# Fitting a minibinder to a DinB family protein

The binder covers a long, largely hydrophobic surface of helices and loops on a DinB family protein from *Peribacillus butanolivorans*. It has 84 residues in three helices, the third of which makes most of the starting contacts. All structures and binding effects described here are computed predictions, not measurements.

Target sequence: MKEKQPETKEMNLTSLMKDYANYNLWANAQLIDWLKTNPSEIIEQKIPSSFPSIKWTLKHVSVGEKFWLEVLKQESTPDIGVFSDRSNKTVEEVFKMSVDNSKELALYVNSLPESSITKDCHVETPWLM

Starting binder: STLKVIKNAIDMFEKEVEKLEQAPDSEKAQKKVRKLVRKIEKEMAKSRKGTFSIALILIFILLYQLFEQLVIKRLLRDLQEEQS

A model of the two together, with the target as the first chain:
């Protein structure tokens, strides 16, 4: 009786990244649906955390997701000032942005050729943080 | 190597996801994820090579997103308890 050899993940990175991106979209959409069942006052309520409220925390997470996606898509330095934007969005605007940005990430990752993640290639990365 | 770093990040992601789903406020698991994110950021700042930058950026985004989703769930649960 032969034992199975352990699988290596190097050969399946593209498939794994697609699965993770799809899971991220699903999980984020579920979170947004749950947040929508709450009064906006709770979403806006001041909290003792890294950001002043659930709304601002979600905004930061979504802005970061979009920033790094733009790094992947454009091979150029995106505007890091997006992290310093203090413009006040409505709860509805933040919910829409959050789902839309995760959809965009999933579309990008699902469009990747099977070989693109595992090949040695030059992608100019930003040094500005 | 780049593949080794990516493999380690994937292994850590799978391990920490299980812990965070069971205990979203685990300080130890949160600290490990933050350290991994900072390490990936430093590698991206130094690197001009393409392959691990793509996969590392994707893992960084996905780990960060999952972590923050769990933090938001905890915050909402705490606020709901204050109102009951």

Each round mutates the running best, which is initially the starting binder.

## The flanking helices and the loop

What happens with E14W, M44V, F60W and Q69S together? Binder Glu14 forms a salt bridge with target Lys9 and a hydrogen bond with Tyr20, binder Met44 and Phe60 touch target Trp68, and binder Gln69 hydrogen-bonds to target Asn24.

The design ranks lower. The binder shifts and these contacts fade or vanish, though no single mutation can be blamed.

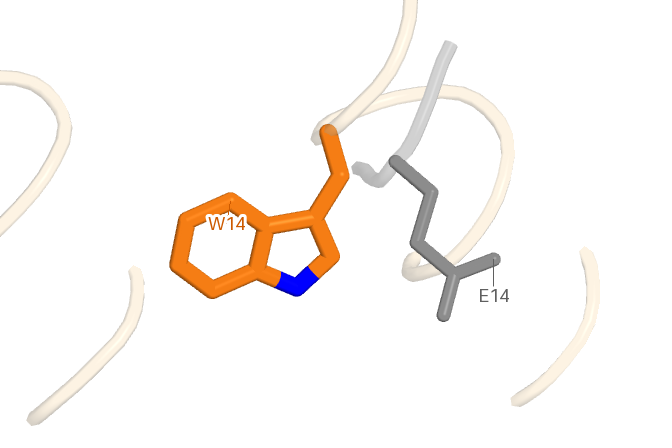
E14W, with the old binder overlaid on the new pose: old side chains are gray, new ones orange and target residues blue, though none is near enough here. Only one of the repeated predictions is pictured each time, with dashes for its possible hydrogen bonds; the text follows the consensus of the predictions, so the two can differ.

Does F52P matter, given that binder Phe52, in the loop, has no stable target contact?

It is predicted to be helpful and joins the running best. Pro52 touches target Val123 and makes a backbone hydrogen bond with Cys121. Proline may stiffen the loop in a suitable shape.

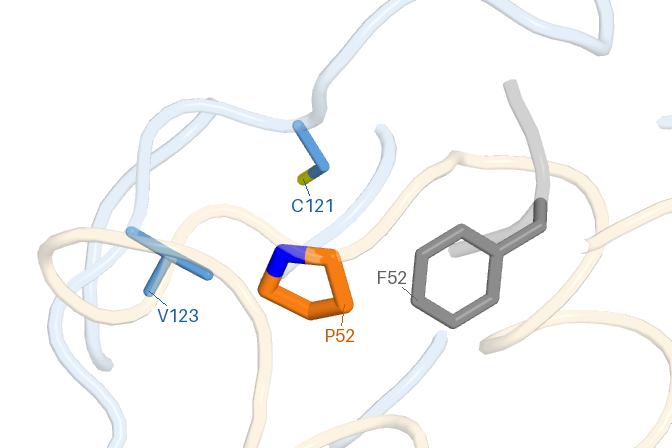
F52P, overlaid on the new pose, with target Cys121 and Val123.

How do A45G, P52T, F60I and I72E fare? They replace, respectively, residues that graze target Met129, engage Cys121 and Val123, touch Trp68, and nestle among Leu31, Leu35, Thr57 and Leu58.

The combination ranks far lower, and the binder cannot be placed reliably. Burying a charge at position 72 is one plausible cause.

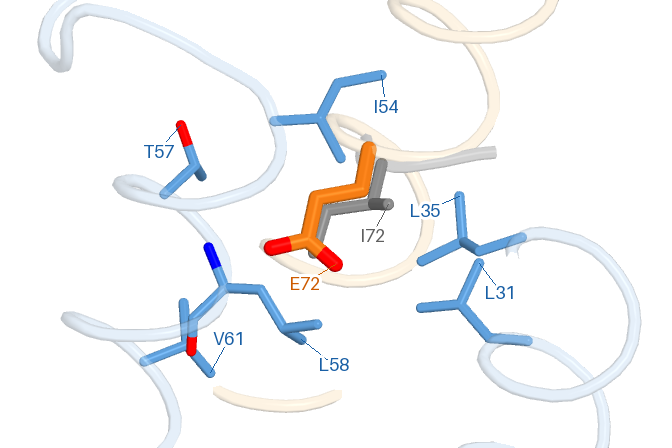
I72E with target Leu31, Leu35, Thr57 and Leu58.

What does E21M do in helix 1, where binder Glu21 makes no lasting contact?

It is predicted to destabilize the complex. Met21 reaches target Tyr23, but binder Leu66 loses target Tyr20 and Asn24, which may outweigh the gain.

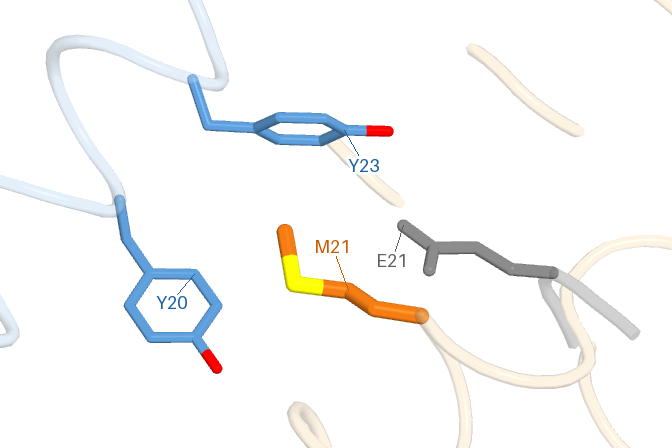
E21M, overlaid on the new pose, with target Tyr20 and Tyr23.

## Along the third helix

What follows from I54F, I72W, L79A and Q80L? Binder Ile54 touches target Leu72 and Ile117, binder Ile72 sits by target Leu31, binder Leu79 contacts the patch around target Ile47, and binder Gln80 hydrogen-bonds to target Asn38.

The set is predicted to be harmless, ranking about level, and is not kept. In a shifted pose, Phe54 reaches target Tyr108 and Leu112, and Leu80 meets target Trp34. Trp72 retains only target Thr57 and Ala79 loses contact, so gains and losses may cancel.

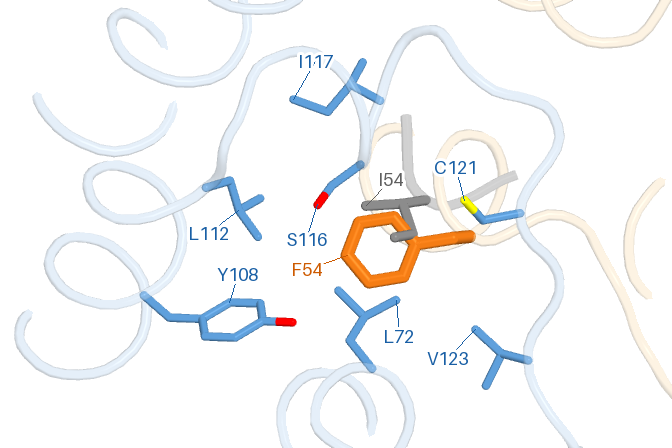
I54F with target Leu72, Tyr108, Leu112 and Cys121.

Where do V17F, I57V, L66K and R77Q leave the design? Binder Val17 has no regular partner, Ile57 touches target Trp68, Leu72 and Cys121, binder Leu66 meets target Tyr20, Tyr23 and Asn24, and binder Arg77 grazes target Trp34.

It ranks higher, and all four carry forward. Phe17 brushes target Tyr20, Val57 keeps the same partners, Lys66 retains target Tyr23, and Gln77 rests against target Trp34. The contacts do not single out a cause.

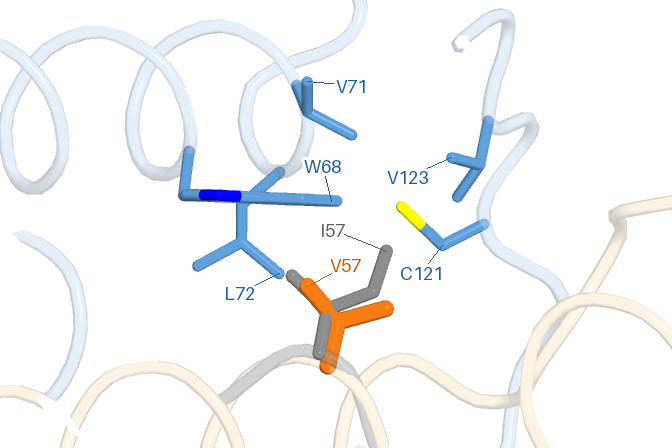
I57V with target Trp68, Leu72 and Cys121.

What is the effect of A55M? Binder Ala55 touches target Leu13 and Ile117, sharing a backbone hydrogen bond with the latter.

The mutation is predicted to be very harmful. Met55 keeps those contacts, but binder Leu58 loses target Val109. A longer side chain may crowd this close approach of the backbones.

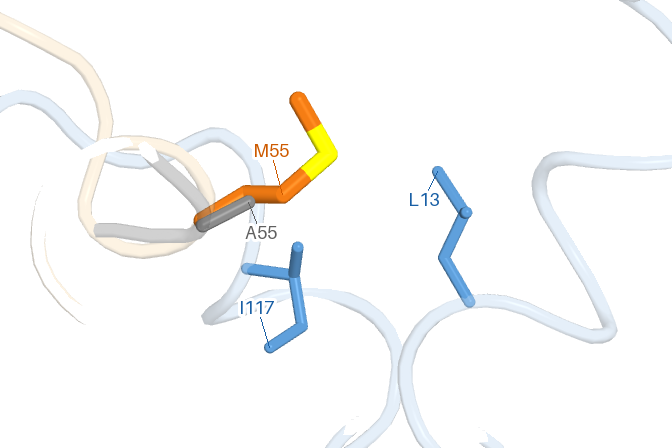
A55M with target Leu13 and Ile117.

And A55F, which puts a ring beside the same target residues?

This too ranks far lower, although Phe55 keeps alanine's contacts and adds target Met17. Both results suggest that the site suits a small residue.

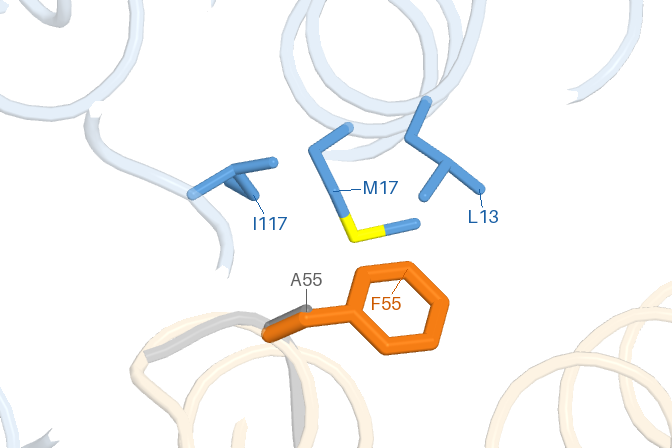
A55F with target Leu13, Met17 and Ile117.

How does L79I compare, where binder Leu79 lies against target Ile42, Ile47 and Ile54?

It ranks lower. Ile79 retains these partners and adds target Gln45, so the contacts leave the decline unexplained.

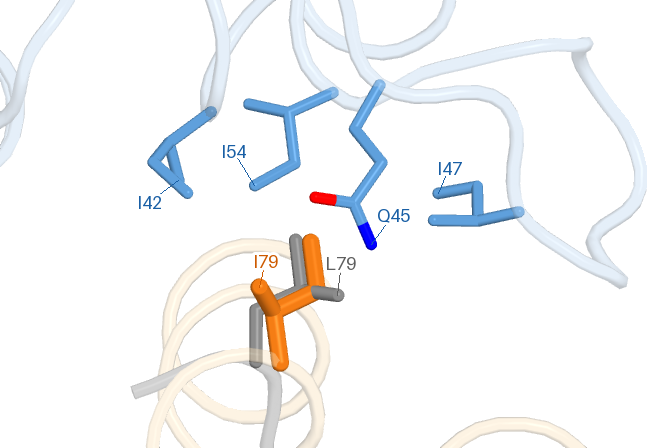
L79I with target Ile42, Gln45, Ile47 and Ile54.

What comes of Q69R? Binder Gln69 hydrogen-bonds to target Asn24 and touches Asn28 and Leu31.

Arginine is predicted to stabilize the complex and enters the running best. It keeps those contacts, adds a hydrogen bond to target Asn28 and touches Ala27. Its reach and multiple donor groups probably suit the neighboring asparagines.

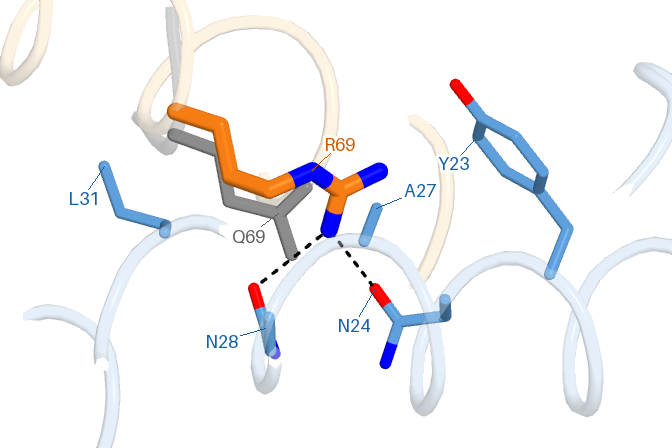
Q69R with target Asn24, Ala27, Asn28 and Leu31.

One turn along, what does K73E do where binder Lys73 lies across target Leu31 and Trp34?

The charge reversal is predicted to be strongly harmful. Glu73 keeps only Trp34, perhaps because it lacks lysine's long hydrocarbon stem and brings charge nearer the nonpolar surface.

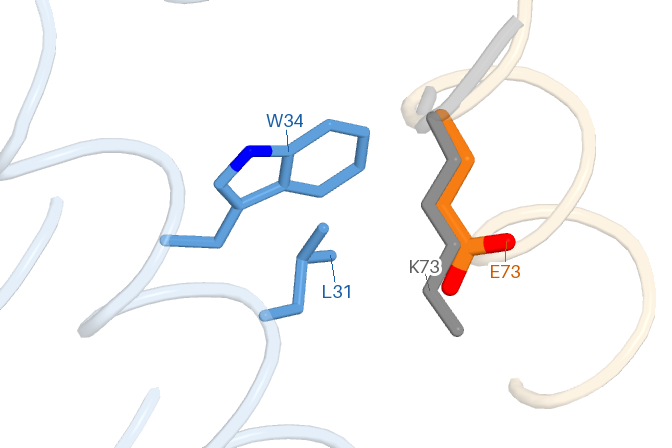
K73E with target Leu31 and Trp34.

## The second helix, the loop and their neighbors

Does E41A make a difference, with binder Glu41 resting on target Leu128?

The design ranks lower. Ala41 has no consistent contact, suggesting that it is too short to span the gap.

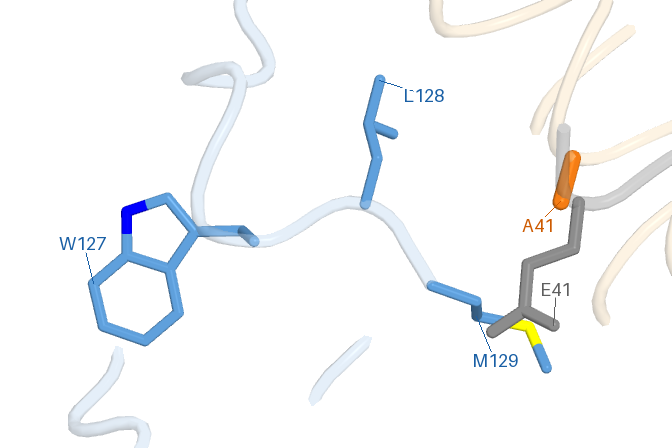
E41A with target Trp127, Leu128 and Met129.

How do K7N, T51L, I54Y and F60Y act together? Binder Lys7 has no stable partner, Thr51 touches target Asp120 and His122, binder Ile54 meets target Leu72, Ile117 and Lys119, and binder Phe60 touches target Trp68.

They are predicted to destabilize the complex greatly. Leu51 meets target Cys121 and His122, and Tyr54 hydrogen-bonds to the backbone of target Leu72. However, Tyr60 leaves target Trp68 and helix 2 loses contacts with target Leu128. These scattered losses may add up.

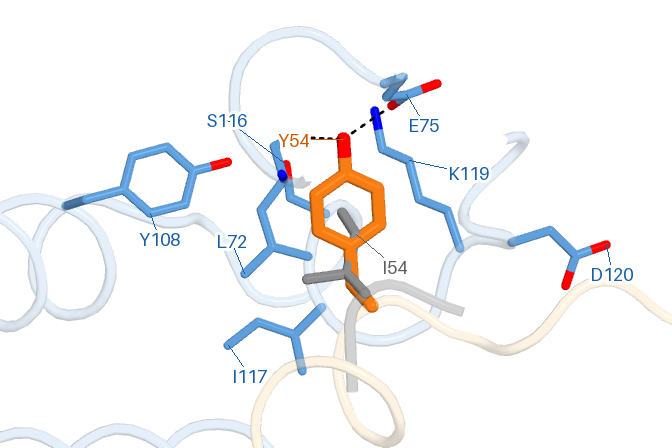
I54Y with target Leu72, Ile117 and Lys119.

What about K49R, G50L, R69E and L75S? Binder Lys49 lacks a regular contact, Gly50 pairs with the backbone of target Val123, binder Arg69 bonds to target Asn24 and Asn28, and binder Leu75 touches target Ile47 and Ile54.

This set ranks far lower. Arg49 grazes target Glu124 and Ser75 keeps leucine's partners, but the hydrogen bonds from positions 50 and 69 disappear. Either loss could contribute.

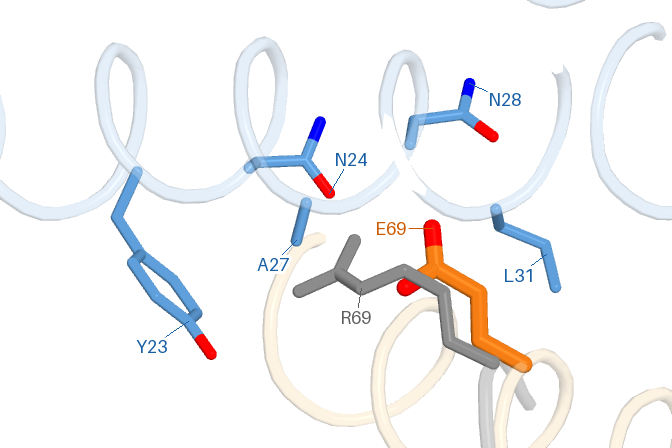
R69E with target Asn24, Asn28 and Leu31.

## The center and edges of the interface

What does L58P change, where binder Leu58 sits among target Met17, Leu72 and Val109?

It is predicted to be highly harmful. Pro58 loses Val109, and binder Gly50 and Ala55 lose their backbone hydrogen bonds to the target. Proline probably underfills the pocket and distorts helix 3.

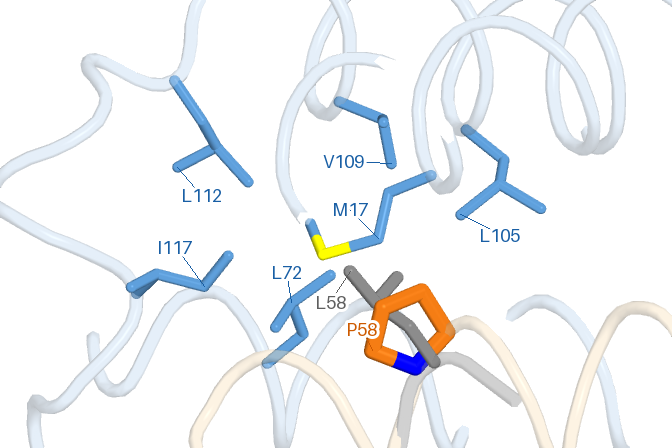
L58P with target Met17, Leu72 and Val109.

Near the binder's tip, how does Q83N fare, given that Gln83 touches target Ile42?

It ranks about the same and is not adopted. Asn83 instead hydrogen-bonds to target Gln45, apparently an even trade.

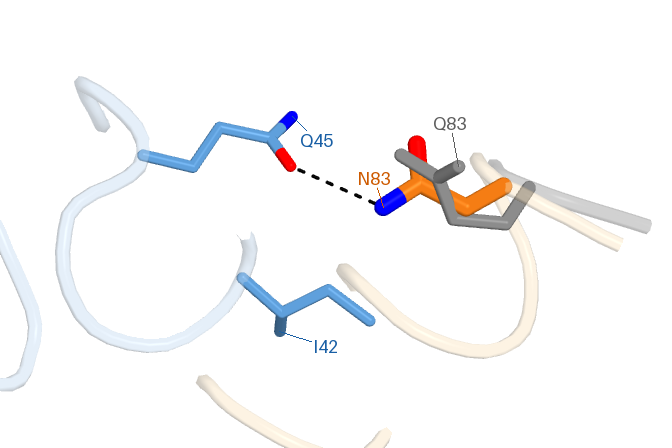
Q83N with target Ile42 and Gln45.

What happens when L58Y replaces the leucine in the pocket of target Met17, Leu72 and Val109?

The design ranks far lower. Tyr58 keeps these contacts and hydrogen-bonds to the backbone of target Met17 and Ala21, while binder Ile59 loses target Met17. With the proline result, this suggests a pocket matched to leucine's size and shape.

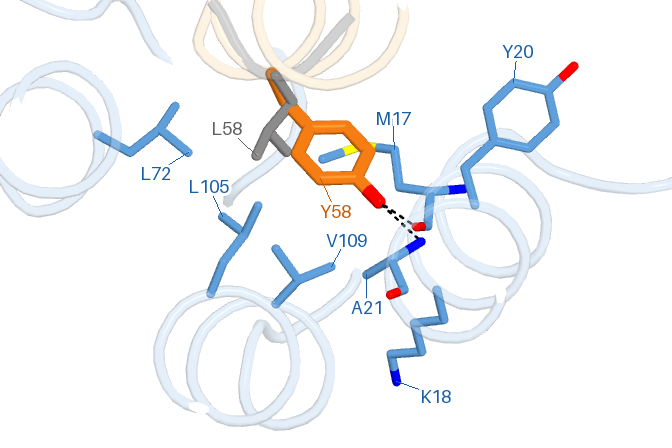
L58Y with target Met17, Ala21, Leu72 and Val109.

What does the reversion P52F do, now that binder Pro52 engages target Cys121 and Val123?

It is predicted to be harmful. Phe52 preserves both interactions, though helix 1 loses contacts with target Leu13 and a hydrogen bond to Tyr20. Proline's advantage may therefore lie in loop rigidity more than in any particular contact.

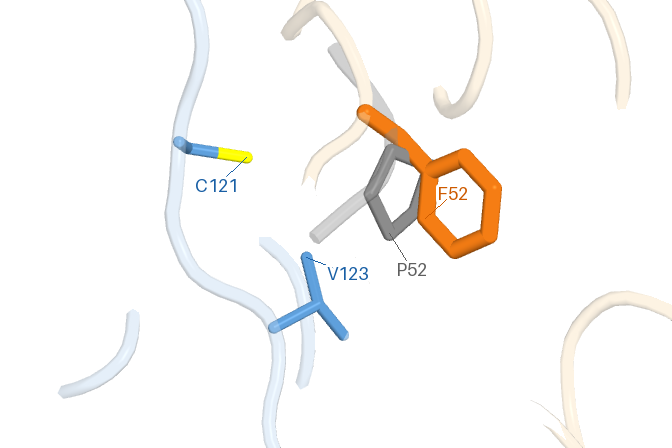
P52F with target Cys121 and Val123.

How does R69E behave alone, replacing the arginine bonded to target Asn24 and Asn28?

It is predicted to destabilize the complex severely. Glu69 touches only target Leu31. Shorter and unable to donate side-chain hydrogen bonds, glutamate appears poorly matched to these asparagines.

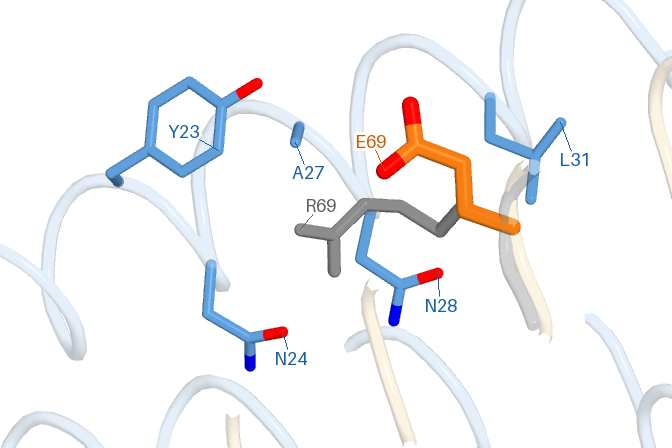
R69E with target Asn24, Ala27, Asn28 and Leu31.

## What the target wants from a binder

The best design carries V17F, F52P, I57V, L66K, Q69R and R77Q. It ranks far higher than the start, with a confidently predicted interface.

Final binder: STLKVIKNAIDMFEKEFEKLEQAPDSEKAQKKVRKLVRKIEKEMAKSRKGTPSIALVLIFILLYQKFERLVIKRLLQDLQEEQS

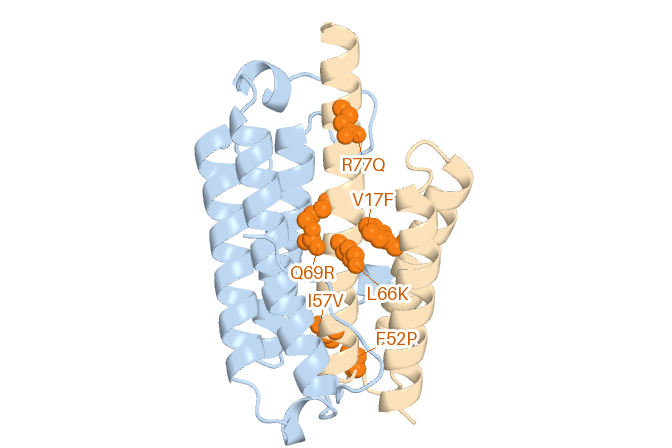
The final complex, with the target pale blue, the binder pale orange and side chains that differ from the start as orange spheres.

The predictions favor a largely hydrophobic face on helix 3, with a small residue at position 55 beside target Ile117, leucine at 58 in the pocket by target Met17, and arginine at 69 bonding to target Asn24 and Asn28. Farther along, they prefer lysine to glutamate at 73 and leucine to isoleucine at 79. A nonpolar residue at 72 also seems suitable, though that evidence comes only from combined mutations.

Outside this helix, they favor proline at 52, where the loop pairs with the target backbone, and a side chain at 41 long enough to reach target Leu128. They argue against bulk at 55, proline or tyrosine at 58, methionine at 21, and negative charge at 69 or 73.